Nanobody variants against an eL8/eL30/eS12/Gadd45 domain protein

Target, ribosomal protein eL8/eL30/eS12/Gadd45 domain-containing protein from Petrosaviidae: MVVSKKTKKTQESINNRLALVMKSGKYTLGYKTVLRSLRGSKSKLIIISNNCPPLRKSEIEYYAMLSKVGVHHFNGNNVDLGTACGKYFRVCCLSIIDPGDSDIIKSIPGDQ

Starting nanobody, numbered sequentially along the chain: QVKLEESGGGLVQAGGSLRLSCAASERSDRIGIVAWFRQAPGAEREFVAVILWYSGKTYYADSVKGRFTISRDNAKVTVYLQMNNLKREDTAVYFCAVKVPDRASPFGELFQYWGQGTQVTVSS

A model of the two together, with the target as the first chain:
Amino acid sequence: MVVSKKTKKTQESINNRLALVMKSGKYTLGYKTVLRSLRGSKSKLIIISNNCPPLRKSEIEYYAMLSKVGVHHFNGNNVDLGTACGKYFRVCCLSIIDPGDSDIIKSIPGDQ
Amino acid sequence: QVKLEESGGGLVQAGGSLRLSCAASERSDRIGIVAWFRQAPGAEREFVAVILWYSGKTYYADSVKGRFTISRDNAKVTVYLQMNNLKREDTAVYFCAVKVPDRASPFGELFQYWGQGTQVTVSS
């Protein structure tokens, strides 16, 4: 309710695109599998919750930079991101390996 | 081999400031991530601040955000920790740590090189 119309619309669009990845694509959830995905050069986009611990976030961003993979900082905490992934657990970060039918890679330019 | 030389620790009154330095023996193009950690007596070592050398991005522990600033000097291959508005809870040995580029595999340790530590004591 207090979220601006632009911010709410952008977040809903991201959530919808992420849900489609979960249905039709390939991904990994969680810190260790995200790092493995990056080091294996399988990642296409990284999404990190706003409460991911700073050192963990720094490590993920470092490996993403080496692999030339974009990082999106999700406008929500690990509960919000988990919900966006259709999960009953918190998700601090995730790696999209194959977007499937989703246009999420094209639609999200990646945060810096 | 990266050798780290820390300096700038000491005794300071609460509310005061100190600036820590961590000089690295490595060329700047071989530095990936530099972080400061601290350890109080009887406590586990805790993260303080980190800087990604390539981009200049910084992140901080919640306990120091707004009071501490990490920065770098490319020419001197040196990282600084400016500590303002110091509190008794900031008393600890402060360590710098460096990750150099490595695409082989993780070894369970993020940082390969650590300084010897410099004592910071905040008095009331």

All structures and binding changes here are computed predictions, not laboratory measurements.

Variant 1. For p.Gly32Phe/p.Tyr59Phe/p.Lys99Leu/p.Ser105Arg, predicted binding deteriorates sharply. The binder gives up the Tyr59 hydroxyl and Lys99 amine, the groups suited to their hydrogen bonds with target Glu61 and Tyr63. It also adds bulk at Gly32, which grazes target Tyr62, and at Ser105, which has no lasting contact. No reliable complex emerges, and the four effects cannot be separated.

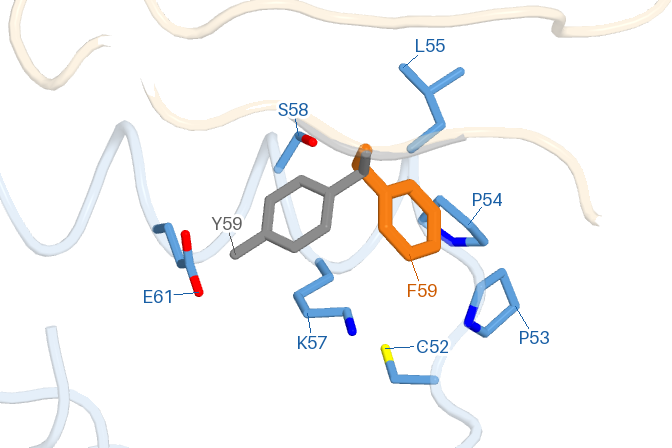
Binder p.Tyr59Phe overlaid on the earlier pose, with the old side chain gray, the new one orange and target residues, including Pro54, Lys57, Ser58 and Glu61, blue. The close-ups each come from a single predicted structure, whose polar contacts are dashed; the text goes by what most predictions agree on, which may be fewer bonds.

Variant 2. In summary, p.Tyr59Phe alone sends predicted binding steeply downward. In CDR2, binder Tyr59 lies against target Pro54, Lys57, Ser58 and Glu61 and hydrogen-bonds to that glutamate. Phenylalanine keeps the ring, yet the binder no longer docks convincingly, which suggests that the bond from the hydroxyl is an anchor. This mutation could suffice to explain variant 1.

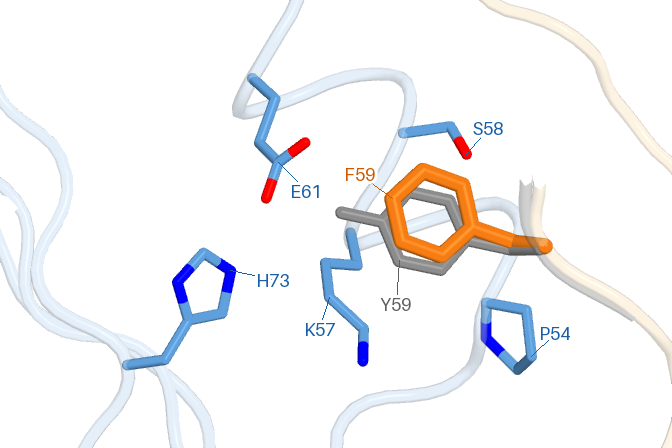
Binder p.Tyr59Phe overlaid on the earlier pose, beside target Pro54, Lys57, Ser58 and Glu61.

Variant 3. Should the binder carry p.Leu52His, its affinity is expected to fall greatly. Leu52, also in CDR2, rests on Ser58 and Glu61 of a target helix. With histidine the placement becomes uncertain, perhaps because a rigid, polar ring fits poorly where an aliphatic chain meets the helix.

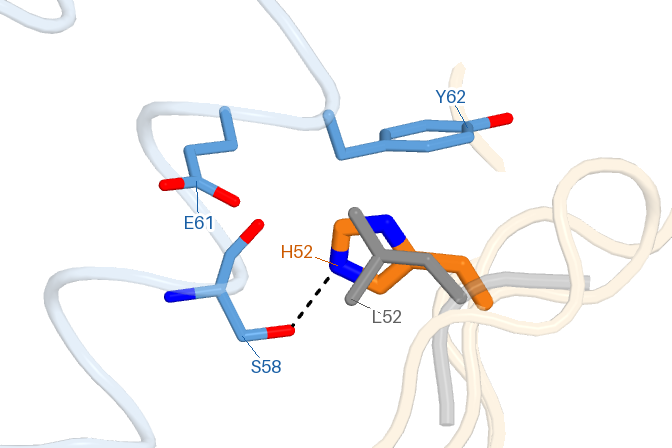
Binder p.Leu52His with target Ser58, Glu61 and Tyr62.

Variant 4. With p.Ile33Lys/p.Tyr59Phe/p.Lys99Arg/p.Arg103Ser, modelled binding comes out far weaker than for the best design so far. A charge replaces CDR1 Ile33 against target Tyr62, and a broader charged group replaces the tip of CDR3 Lys99 at target Tyr63. Binder Arg103 has no regular partner to lose. No dependable pose results, and the missing Tyr59 hydroxyl alone could account for that.

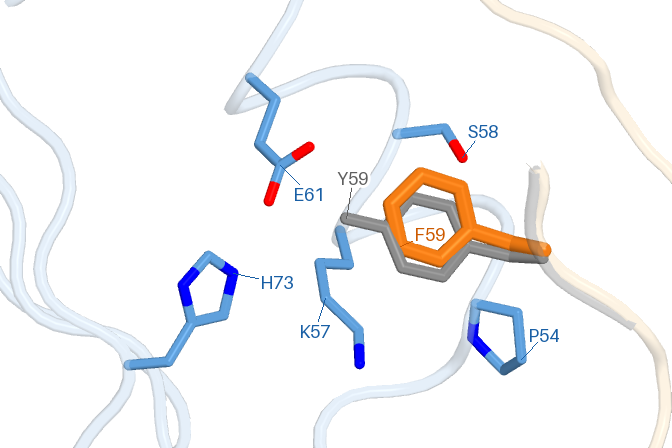
Binder p.Tyr59Phe from this variant, superposed on the earlier pose near target Pro54, Lys57, Ser58 and Glu61.

Variant 5. For p.Val50Leu, computed binding deteriorates severely. Val50 in CDR2 sits against target Ser58, whereas the leucine variant has no well-defined binding position. Both side chains are hydrophobic, so size or shape is the likely problem: there may be no room for an extra carbon beside the helix.

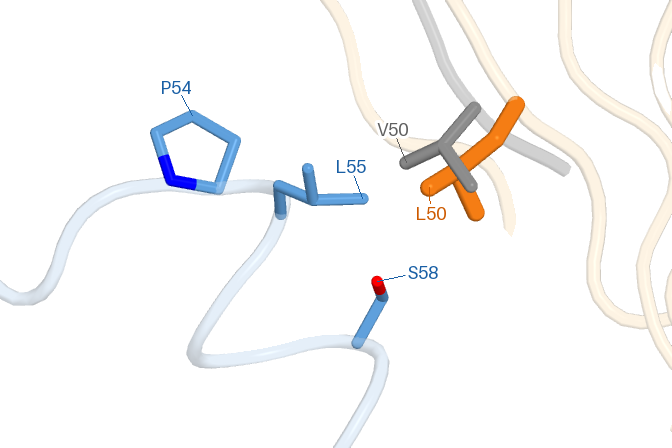
Binder p.Val50Leu with target Pro54, Leu55 and Ser58.

Variant 6. For p.Lys99Arg, the predicted direction of binding is sharply downward. Binder Lys99 runs along target Tyr62 and Tyr63 and hydrogen-bonds to the latter. Arginine preserves the charge but yields no trustworthy complex. Positive charge is evidently not enough, and the flat guanidinium group may not reproduce the geometry of the lysine contact.

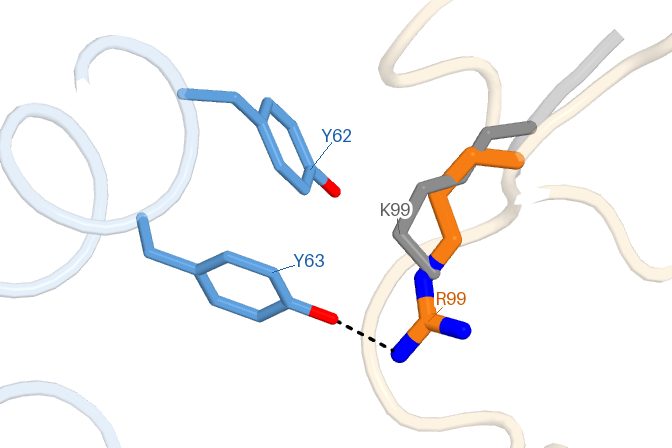
Binder p.Lys99Arg with target Tyr62 and Tyr63.

Variant 7. Should the binder carry p.Tyr59Lys, its predicted affinity falls a long way. Lysine could in principle pair with target Glu61, but no settled pose supports this. It lacks the ring that covers target Pro54, Lys57 and Ser58, so a flexible hydrogen-bond donor seems an inadequate substitute.

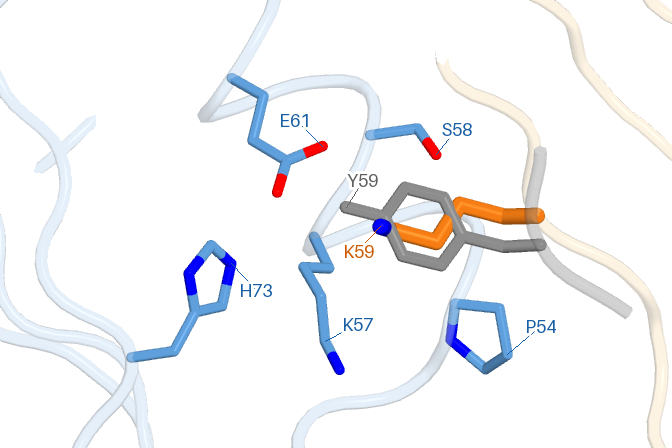
Binder p.Tyr59Lys with target Pro54, Lys57, Ser58 and Glu61.

Variant 8. With p.Arg103Val, modelled binding comes out about equal to the best design so far. Arg103 in CDR3 makes no persistent contact, and valine only brushes target Tyr63. Binder Phe107 also picks up target Leu35, without evident benefit. Position 103 appears peripheral, and the mutation is not kept.

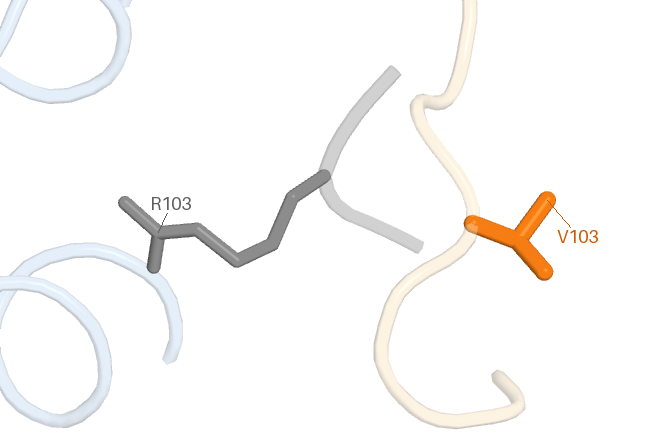
Binder p.Arg103Val, with the old binder overlaid on the new pose and no target residue near enough to draw.

Variant 9. For p.Ser105Thr, binding is predicted to persist essentially unchanged. Unlike serine, the CDR3 threonine forms a backbone hydrogen bond with target Arg39, while binder Phe107 settles against target Leu35 and Arg36. These added contacts bring no clear advantage, so the starting sequence remains the best design so far.

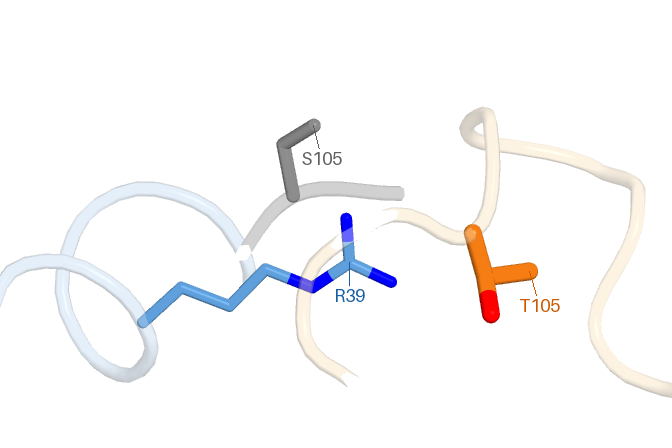
Binder p.Ser105Thr near target Arg39, with the old binder overlaid on the new pose.

Variant 10. In summary, p.Leu52Lys/p.Lys57Ser/p.Val100Tyr/p.Ala104Gln moves predicted binding far downward. Serine cannot keep the salt bridge from binder Lys57 to target Glu61, and position 52 brings a charge to a snug contact with the helix. In CDR3, Val100 only skims target Tyr62 and Ala104 has no stable partner. The CDR2 mutations are plausible causes, but the pose is unresolved and neither is isolated.

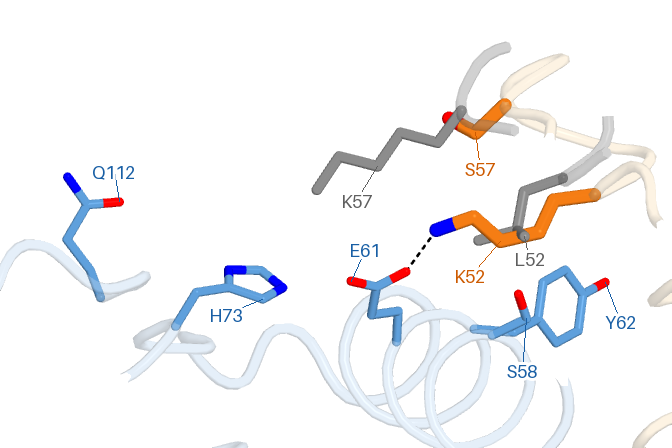
Binder p.Leu52Lys/p.Lys57Ser with target Ser58, Glu61, Tyr62, His73 and Gln112.

Variant 11. Should the binder carry p.Tyr59Ile, its affinity is expected to drop steeply. Isoleucine offers neither a flat face for target Pro54 and Lys57 nor a donor for target Glu61, and docking becomes unreliable. Taken with the phenylalanine and lysine results, this suggests that the position needs both ring and hydroxyl.

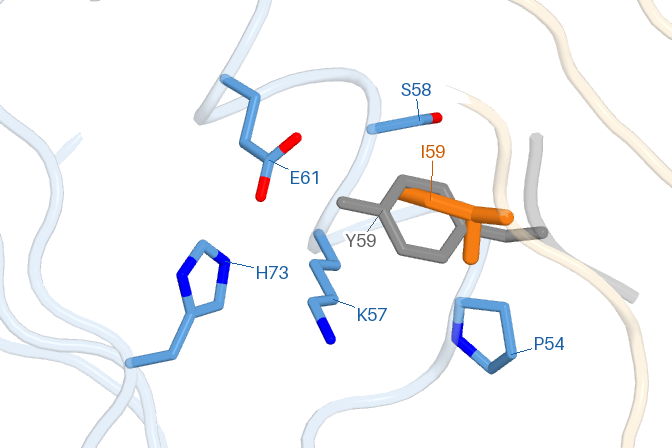
Binder p.Tyr59Ile with target Pro54, Lys57, Ser58 and Glu61.

Variant 12. With p.Val50Gln/p.Lys57Ser/p.Lys99Ile/p.Leu110Tyr, computed binding comes out much weaker than for the best design so far. The lysines that bond to target Glu61 and Tyr63 are gone, and a longer, polar residue replaces the valine at target Ser58. CDR3 Leu110, which touches target Leu55 and Glu59, becomes bulkier. No credible complex forms, and any of these mutations could contribute.

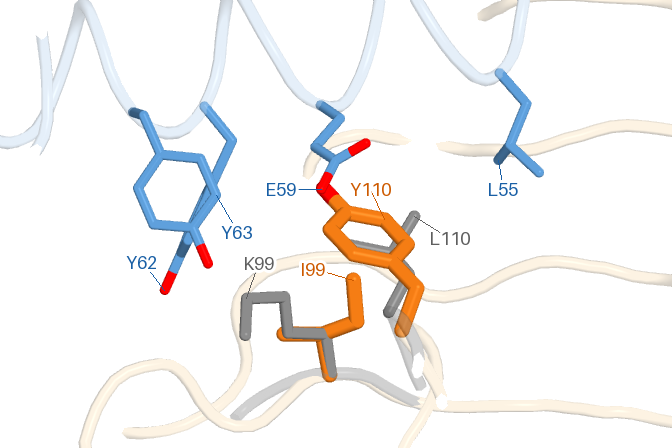
Binder p.Lys99Ile/p.Leu110Tyr overlaid on the earlier pose, beside target Leu55, Glu59, Tyr62 and Tyr63.

Variant 13. For p.Lys57Arg, predicted binding improves. This CDR2 position forms a salt bridge with target Glu61 both before and after, so the type of contact does not explain the gain. Arginine may meet the carboxylate more favorably through its longer reach and multiple donors. The mutation is carried forward in the best design so far.

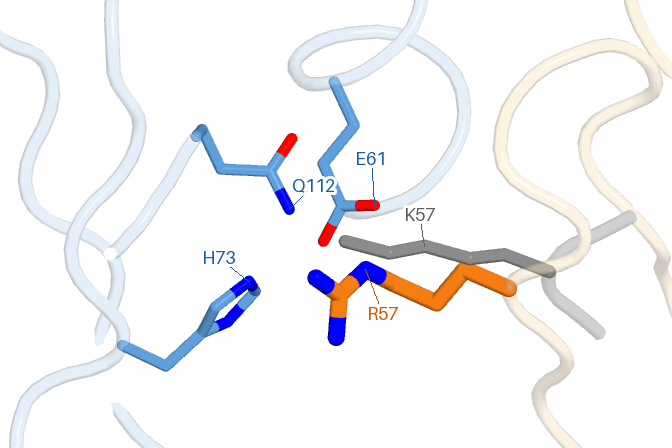
Binder p.Lys57Arg with target Glu61, His73 and Gln112.

Variant 14. For p.Ile33Val/p.Leu52Phe/p.Arg103His/p.Phe111Lys, the direction of modelled binding is steeply downward. The binder shortens its side chain at target Tyr62, puts a ring against target Ser58 and Glu61, and replaces CDR3 Phe111 with a charge beside hydrophobic target Leu55. Binder position 103 has no firm contact to lose. The ring at 52 recalls variant 3, but without a secure pose the cause stays open.

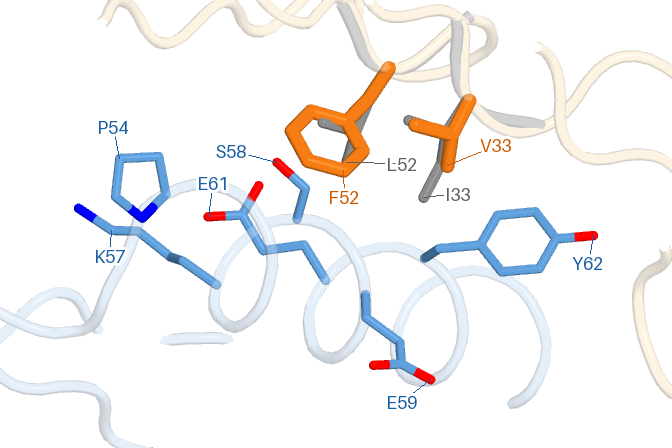
Binder p.Ile33Val/p.Leu52Phe overlaid on the earlier pose, near target Ser58, Glu59, Glu61 and Tyr62.

Variant 15. Should the binder carry p.Leu52Ile, its predicted affinity falls. Isoleucine meets target Ser58 and Glu61 just as leucine does, so the contacts leave the loss unexplained. Branching closer to the backbone may fit less well in this particular pose. Leu52 stays in the best design so far.

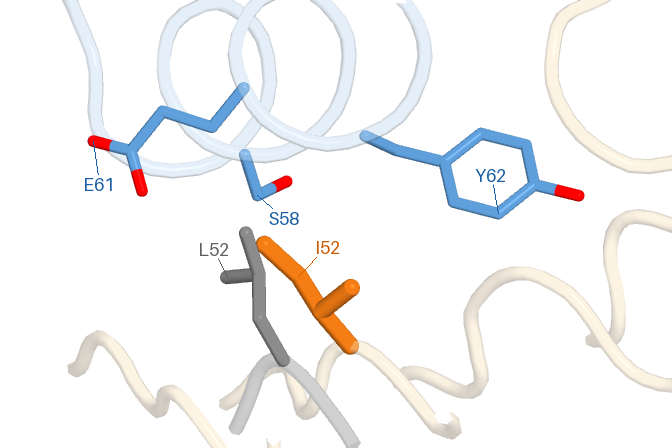
Binder p.Leu52Ile with target Ser58, Glu61 and Tyr62.

Variant 16. With p.Ile33Phe/p.Ser55Ile/p.Lys99Trp/p.Phe111Ala, modelled binding comes out stronger than for the best design so far. The pose shifts. Binder residue 33 moves from target Tyr62 to Ser58 and Glu59, and CDR2 residue 55, previously unengaged, gains a hydrophobic contact with target Met65. Binder residue 99 leaves the two target tyrosines for target Leu55, which binder residue 111 releases on becoming alanine.

Elsewhere, binder Gly108 and Leu110 gain backbone hydrogen bonds with target Tyr63, and Leu110 also meets target Tyr62. Binder Val50, Pro106 and Phe107 lose their contacts with target Ser58, Arg39 and Lys32, respectively. Tryptophan may be taking over the role of the Phe111 ring, though no single mutation can be credited. All four are carried forward.

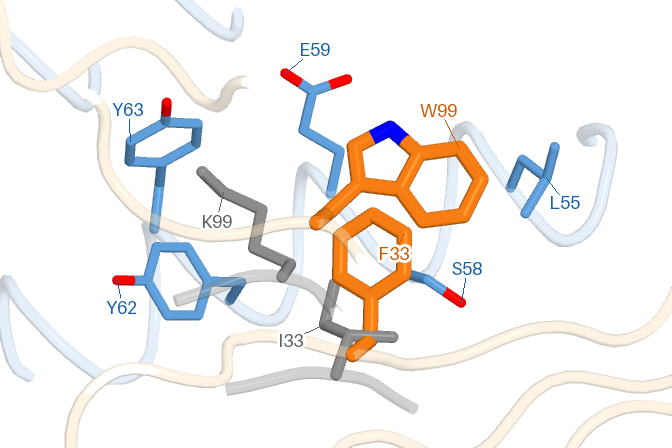
Binder p.Ile33Phe/p.Lys99Trp with target Leu55, Ser58, Glu59, Tyr62 and Tyr63.

Variant 17. For p.Leu52Ile on this background, predicted binding improves. The residue still lies against target Ser58 and Glu61, and the differences appear in CDR3. Binder Pro106 gains a backbone hydrogen bond with target Tyr62 and joins Phe107 against target Leu66, while binder Leu110 loses its bond and packing with target Tyr63. The contrast with variant 15 suggests that the shifted pose changes which branched shape fits best. The mutation is kept.

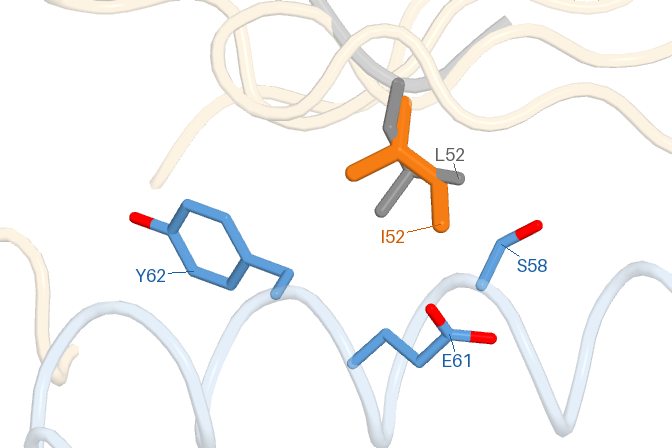
Binder p.Leu52Ile beside target Ser58, Glu61 and Tyr62.

The best design overall is variant 17, which carries p.Ile33Phe/p.Leu52Ile/p.Ser55Ile/p.Lys57Arg/p.Lys99Trp/p.Phe111Ala. It is predicted to bind far better than the starting nanobody, with a confidently modelled interface.

Final sequence: QVKLEESGGGLVQAGGSLRLSCAASERSDRIGFVAWFRQAPGAEREFVAVIIWYIGRTYYADSVKGRFTISRDNAKVTVYLQMNNLKREDTAVYFCAVWVPDRASPFGELAQYWGQGTQVTVSS

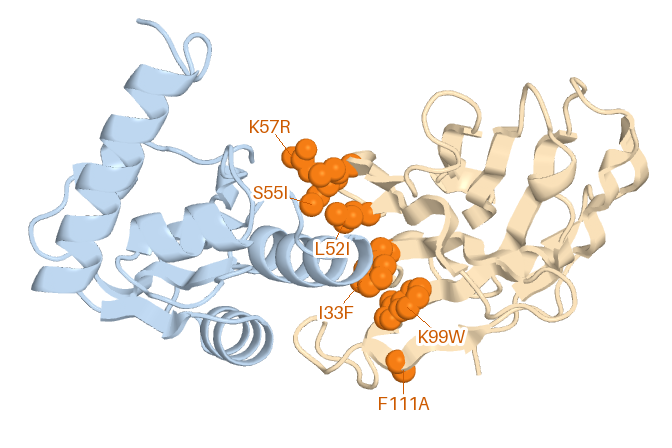
The whole final complex, with the target pale blue, the binder pale orange and side chains that differ from the start as orange spheres.

The predictions favor a binder that holds target Glu61 from CDR2, through a hydrogen bond from Tyr59 and a salt bridge from position 57, where arginine does better than lysine. Nearby they favor a small valine at binder position 50 and a branched aliphatic residue at 52, leucine or isoleucine according to the surrounding design.

Hydrophobic packing surrounds this polar anchor in the favored model. Binder framework Phe37 and Phe47 join Val50 and Trp99 around target Leu55, binder Tyr54 and Ile55 cover target Met65, and binder Phe33 lies on target Ser58 and Glu59. The binder's Phe33, Ile55, Trp99 and Ala111 are supported only as a set. CDR3 residues 106 to 110 complete the interface with packing against target Glu59, Tyr62 and Leu66, backbone hydrogen bonds with target Arg39, Tyr62 and Tyr63, and a salt bridge from binder Glu109 to target Arg39.

On the binder, the predictions argue against replacing Tyr59, enlarging Val50, putting a ring or charge at 52, or using arginine at 99 in the starting pose. The single mutations at 103 and 105 offer no clear gain. Conservative substitutions are not automatically safe against this helix, and one that lowers predicted binding can be worth retesting once the pose moves.